# Mutating a minibinder against a bacterial copper-binding protein

The starting design was a 68-residue minibinder that laid its second and third helices across a loop-rich surface of a bacterial copper-binding protein.

Target sequence: MKRRRFWGLLLAVPVLAGCFSSDPAGSDGGDADVIIDMTADLTYSPAAATARVGETVRWVNRSNVPHTVTADPDLAANAQSTLLPEGAAPFDSGLIDAGGSYAHTFTVPGTYRYFCRPHEGAGMIATIVVSE

Starting binder sequence: SLRPFETVLEIAKEDPNLQYYVFEMKSILEIAKRKGPAIGMISLRAFLKGMPPNEAEEVLRKLEERLQ

On helix 2, binder S27, I28 and I31 gathered around target P118, with I31 also reaching target P66 and L95. Binder E24 sat beside target E120, while binder R34 and K35 formed salt bridges with target D97. From helix 3, I42 rested against target V65 and S43 hydrogen-bonded to target H119.

Every verdict on binding here came from computed assessments of predicted structures, with nothing measured. Each design was compared with the parent sequence, meaning the best one up to that point.

## Helix 2 and the neighbouring face of helix 3

The first design, Y21K, was a far better predicted binder. The tyrosine had made no consistent target contact, and the lysine only grazed target G121, but the binder shifted and its F23 left target L75. A positive charge may have suited the surface near target E120, although so light a contact hardly explained the gain. This design became the parent sequence.

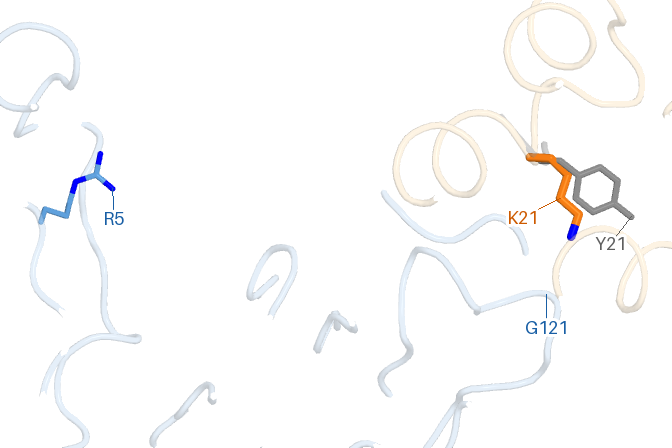
Y21K near target R5 and G121, with the old side chain in gray, the new one in orange and target residues in blue. Throughout, dashed lines are the polar contacts of just the one model drawn; the discussion ignores those that don't recur across predictions.

I28M with G50L was predicted to be very harmful. Binder I28 had leaned on target P118 and binder G50 had skimmed target G121, but the mutant could not be placed reliably. Crowding at either site was a possible cause.

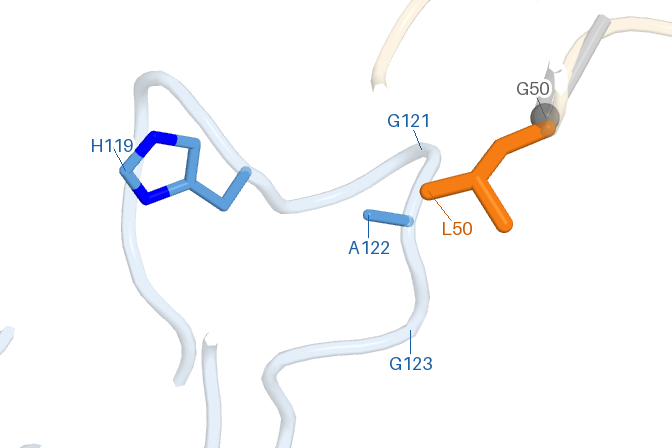
G50L laid onto the parent's pose, beside target H119, G121, A122 and G123.

K35S gave a much poorer predicted binder. The lysine had lain against target P66, whereas serine hydrogen-bonded to the backbone of target N64. The binder moved, separating its E24 from target E120 and its S27 from target R117, and that rearrangement probably cost more than the new bond returned.

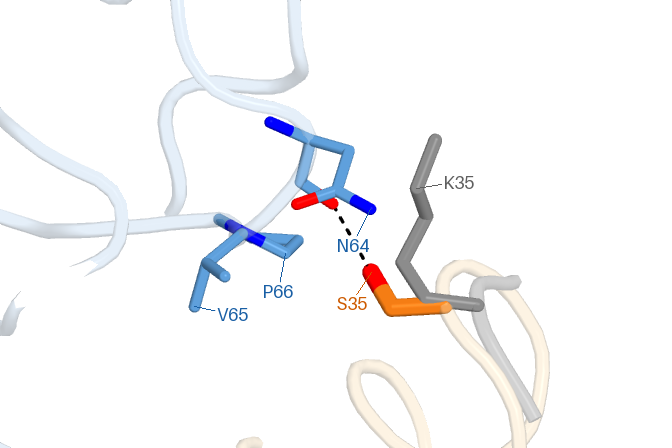
K35S with target N64, V65 and P66, the old binder laid onto the new pose.

Combining I31M and S43M was predicted to do great harm. Binder I31 had spanned target P66, L95 and P118, and binder S43 had bonded to target H119. With the methionines, no dependable binding arrangement emerged. Losing either a compact hydrophobic fit or the serine hydroxyl could have been responsible.

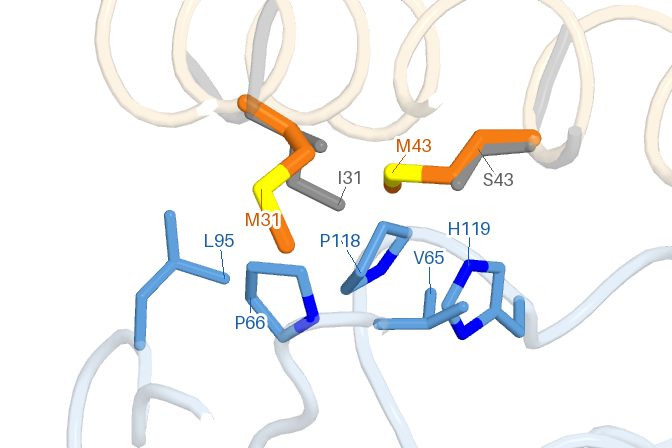
I31M and S43M overlaid on the parent's pose, with target V65, P66, L95, P118 and H119.

## Around target R117 to E120, and along helix 2

E24N made a better predicted binder. Glutamate had touched target P118 and E120 and bonded to the backbone of target G121, but it held two negative charges close together. Asparagine instead hydrogen-bonded to target E120 and the backbone of target R117. A neutral amide can donate hydrogen bonds as well as accept them, which plausibly suited this acidic spot. The parent sequence now carried Y21K and E24N.

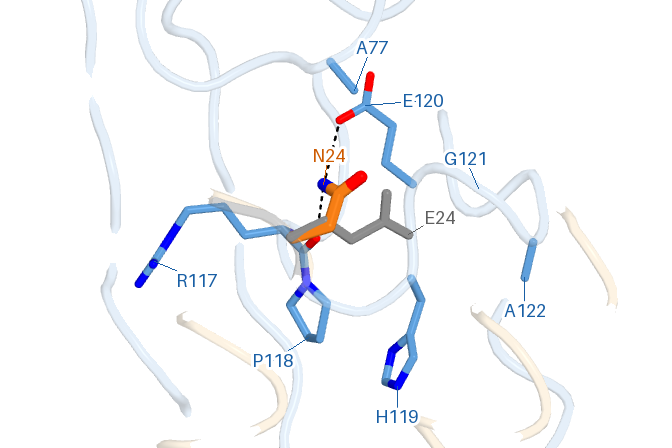
E24N beside target A77 and the stretch from R117 to A122.

K33E was predicted to be harmless, with no real gain, and was not kept. Neither side chain made lasting contact with the target, which probably explained why reversing the charge mattered so little.

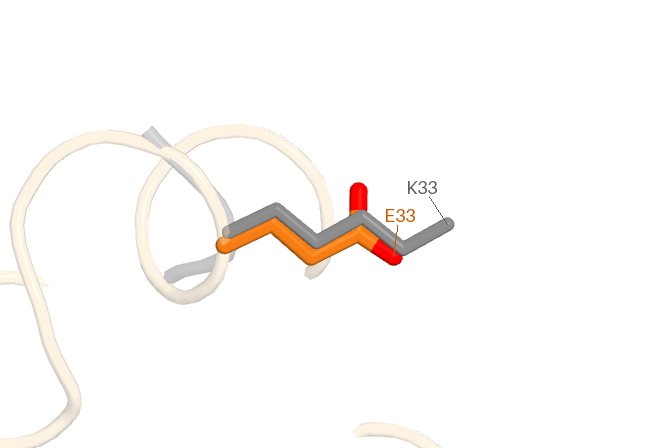
K33E, with no target residue near enough to be drawn.

With N24W, the design became a far poorer predicted binder. Asparagine's hydrogen bonds to target R117 and E120 gave way to a complex with no trustworthy placement. The indole was probably too bulky for this polar site.

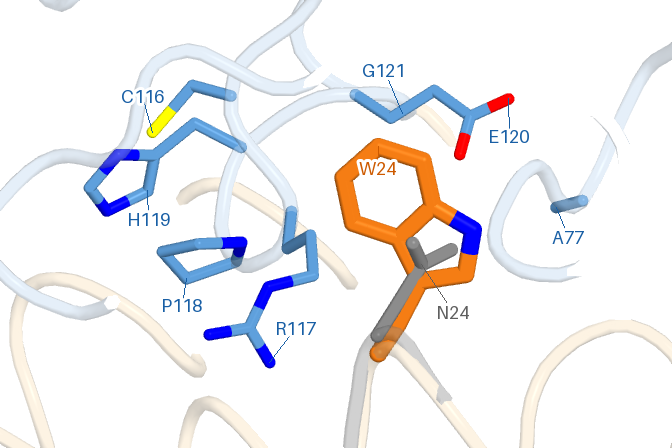
N24W laid onto the parent's pose, with target A77 and C116 to G121.

K35S together with L48I was predicted to be helpful. Serine kept the lysine's contact with target P66, binder position 48 had no stable target contact before or after, and binder I39 newly settled against target N64. K35S alone had fared badly, but that was before E24N, so the difference could have come from L48I, the new background or both. Both mutations joined the parent sequence.

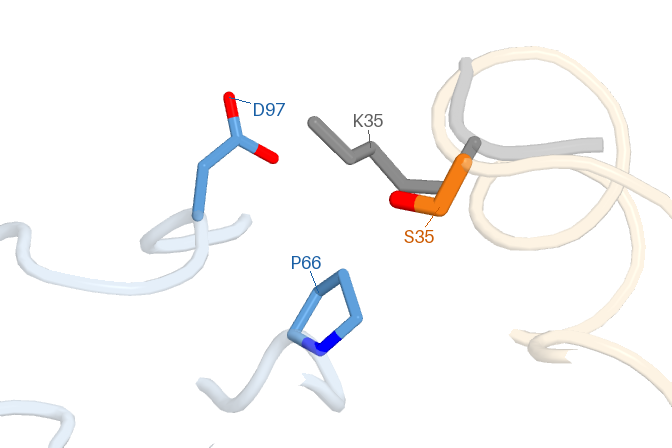
K35S beside target P66 and D97.

## The rim and the P118 patch

Y20Q left predicted binding about the same and was not retained. Glutamine met target A77 just as tyrosine had, suggesting that this edge did not need an aromatic ring. Elsewhere, binder S27 gained a hydrogen bond to target R117 and binder I39 lost target N64.

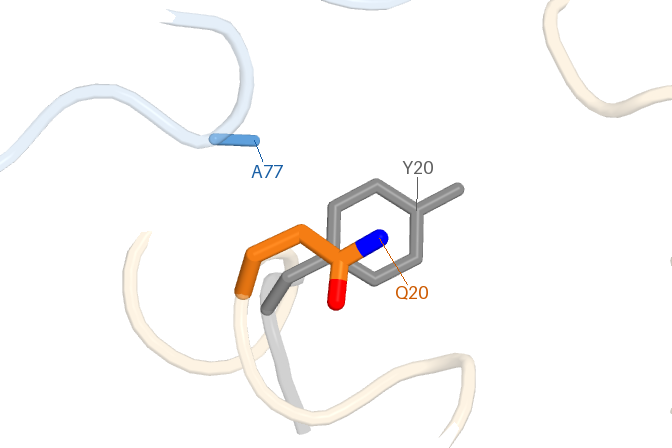
Y20Q next to target A77.

S27F was predicted to be strongly harmful. Phenylalanine kept the serine's contacts with target R117 and P118 and added target L95, so the contacts alone did not explain the loss. A large ring may have strained a closely fitting part of the interface.

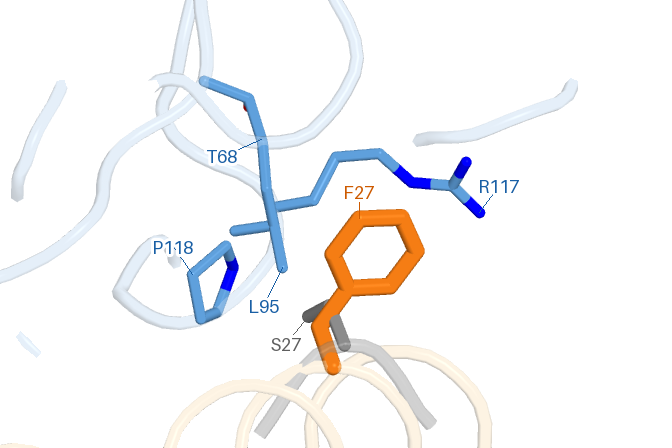
S27F among target T68, L95, R117 and P118.

G50A produced a much poorer predicted binder. Glycine had brushed target G121, and alanine brushed target A122 as well. Binder S27 gained its bond to target R117 and binder I39 left target N64, but both changes had been tolerated with Y20Q, so the cause remained unclear.

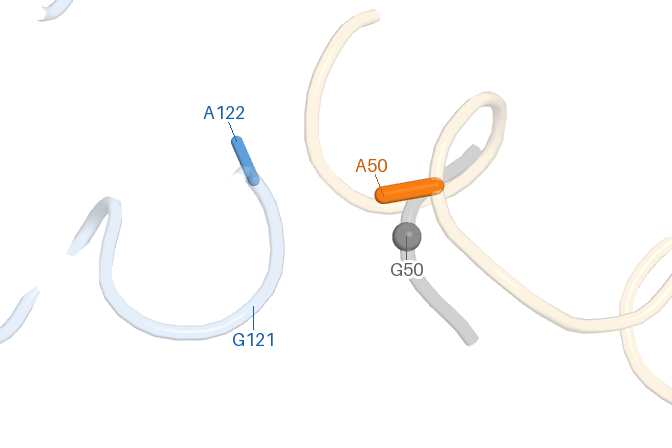
G50A facing target G121 and A122.

The pair Y20M and E30I was predicted to be very harmful. Binder position 20 still met target A77, and position 30 still met target L95, leaving no obvious explanation. Isoleucine's branching near the backbone may have fitted the helix poorly, but neither mutation was tested alone.

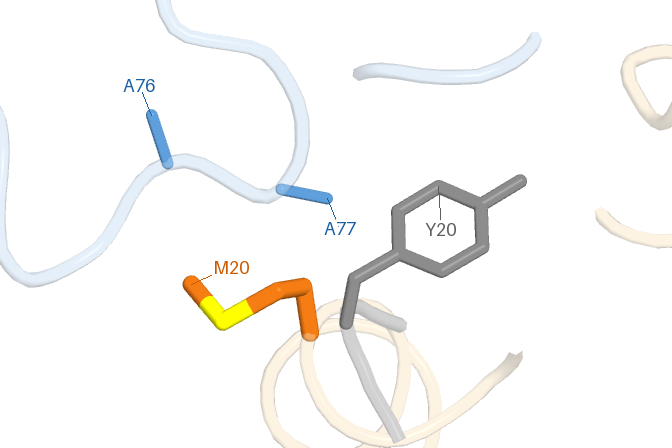
Y20M beside target A76 and A77.

I28V with I39A yielded a poorer predicted binder. Valine preserved the contact with target P118, while alanine no longer reached target N64. Binder S27 gained a hydrogen bond to target R117. Trimming two hydrophobic side chains probably reduced the buried surface, though their shares could not be separated.

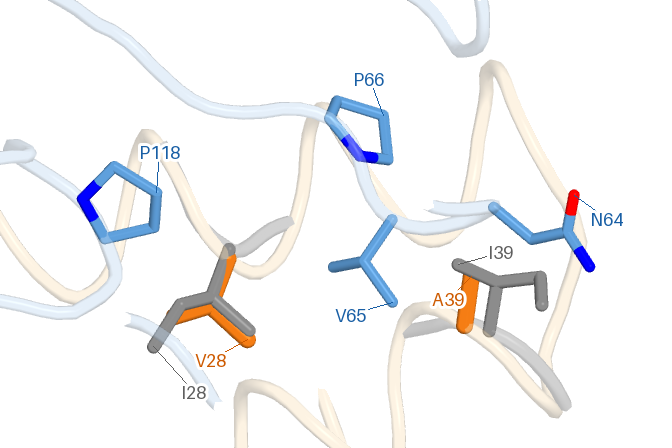
I39A and I28V with target N64, V65, P66 and P118.

## Polar contacts and the flanks of the interface

N24A was predicted to be highly harmful. The hydrogen bonds to target R117 and E120 disappeared, leaving alanine in faint contact with target R117 and P118, and binder S27 also lost target R117. This suggested that asparagine contributed through its own bonds, beyond simply removing a negative charge.

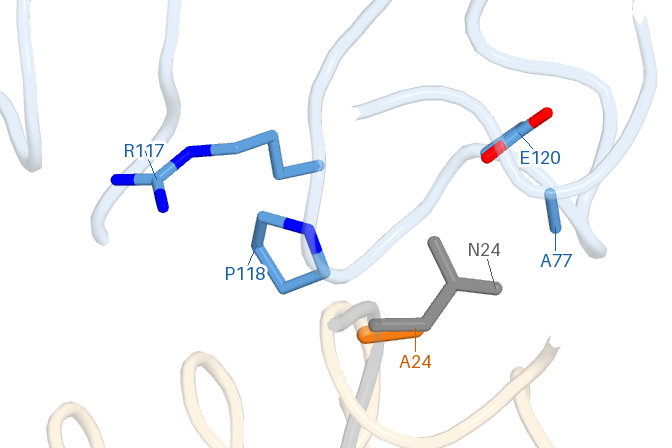
N24A near target A77, R117, P118 and E120.

Y20K plus E30L was neither a better nor a poorer predicted binder, and the parent sequence stood. The respective contacts with target A77 and L95 persisted, while binder I39 lost target N64. In this pairing at least, position 30 accepted a hydrophobic residue, so losing glutamate seemed an incomplete explanation for the result with Y20M and E30I.

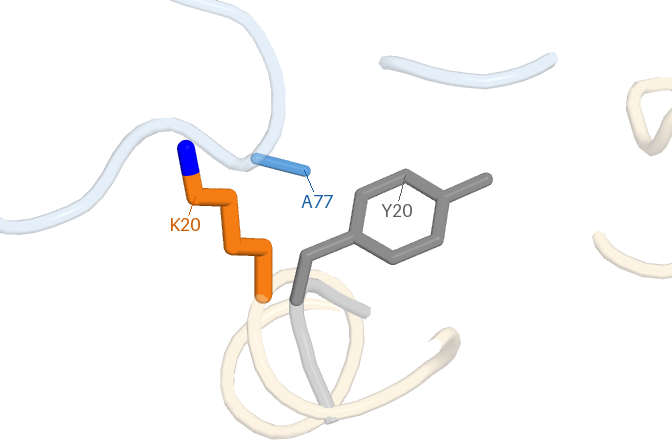
Y20K near target A77, the old binder laid onto the new pose.

Together, N24E and R34E were predicted to be harmless, though not helpful enough to keep. Binder E24 exchanged asparagine's bonds for backbone bonds to target E120 and G121, lying against target P118 and the like-charged E120. Binder E34 gave up arginine's contact with target L95 and its salt bridge to target D97, leaving two acids close together. Binder S27 bonded to target R117, and binder I39 left target N64. The new hydrogen bonds may have compensated, but charge alone would have suggested a loss.

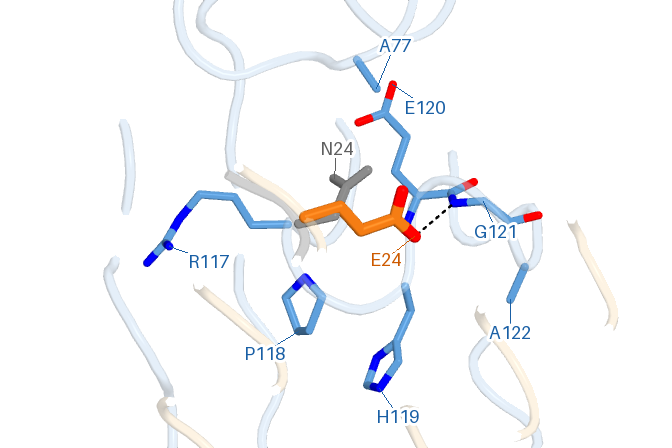
N24E beside target A77 and R117 to A122.

G50H made an equally good predicted binder and was not carried forward. Where glycine had only skimmed target G121, histidine rested against target G121 and A122, while binder I39 lost target N64. Since alanine had fared much worse, size alone could not account for this position.

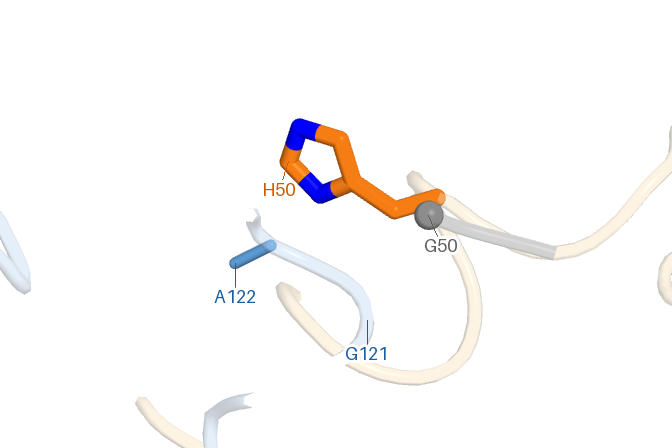
G50H against target G121 and A122.

## The target loops at P118 and N64

The design with I28K and S43Y was a far poorer predicted binder. The parent's contact with target P118 and hydrogen bond to target H119 gave way to an uncertain placement. Burying a lysine charge or forcing tyrosine into a serine's space could each have disrupted the fit.

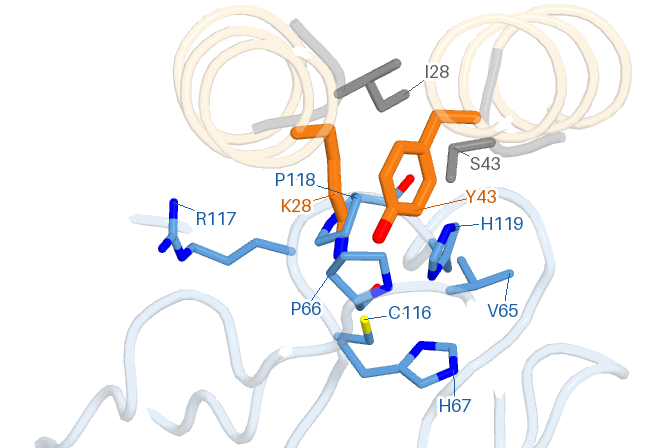
S43Y and I28K overlaid on the parent's pose, with target V65 to H67 and C116 to H119.

I39E was predicted to be severely harmful. Isoleucine had nestled against target N64, which glutamate scarcely reached, and binder S27 gained its bond to target R117. Other designs had lost the contact with target N64 harmlessly, so the added charge was the likelier problem.

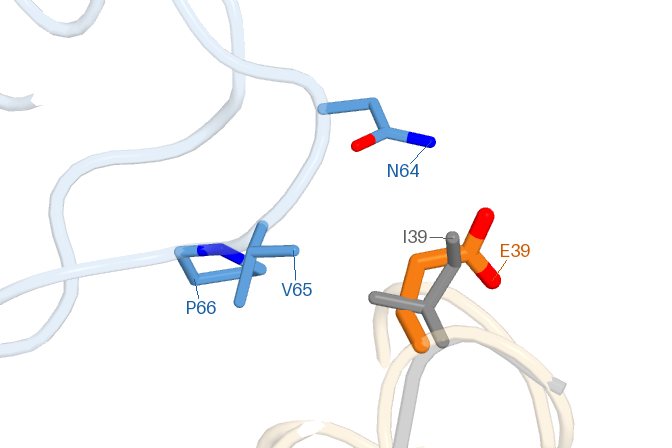
I39E near target N64, V65 and P66.

## What the target favored

The best design carried Y21K, E24N, K35S and L48I. It was a far better predicted binder than the start, with a confidently modelled interface.

Final binder sequence: SLRPFETVLEIAKEDPNLQYKVFNMKSILEIAKRSGPAIGMISLRAFIKGMPPNEAEEVLRKLEERLQ

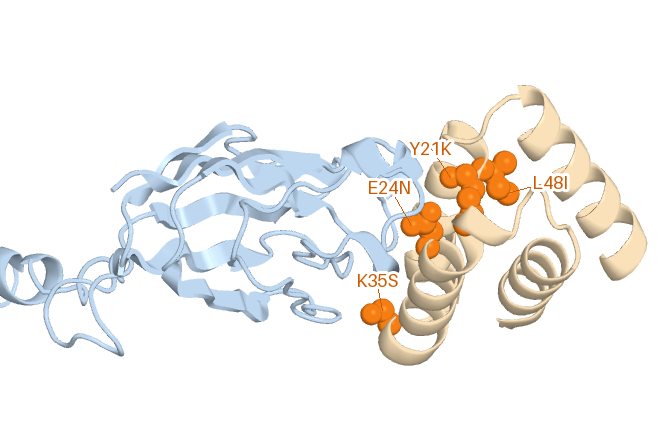
The final complex, with the target in pale blue, the binder in pale orange and the mutated side chains as orange spheres.

The predictions favored a hydrophobic centre, with binder I28 and I31 covering the patch formed by target P66, L95 and P118, and binder I39 and I42 against target N64 and V65. Small polar residues bordered it: binder S27 beside target R117, and binder S43 bonded to target H119. The evidence for binder positions 28, 31 and 43 came only from paired mutations, and I42 was never varied.

The clearest single preferences on the binder were lysine over tyrosine at 21 and asparagine at 24, where the amide bonded to target R117 and E120. Serine at 35 was favored only in a design that also held N24 and I48. Binder positions 20 and 33 tolerated some change, and the salt bridge from binder R34 was dispensable in the one pairing tried.

On the binder, the predictions argued against bulky aromatics at 24 or 27, alanine at 24 or 50, glutamate at 39, and shortening I28 and I39 together.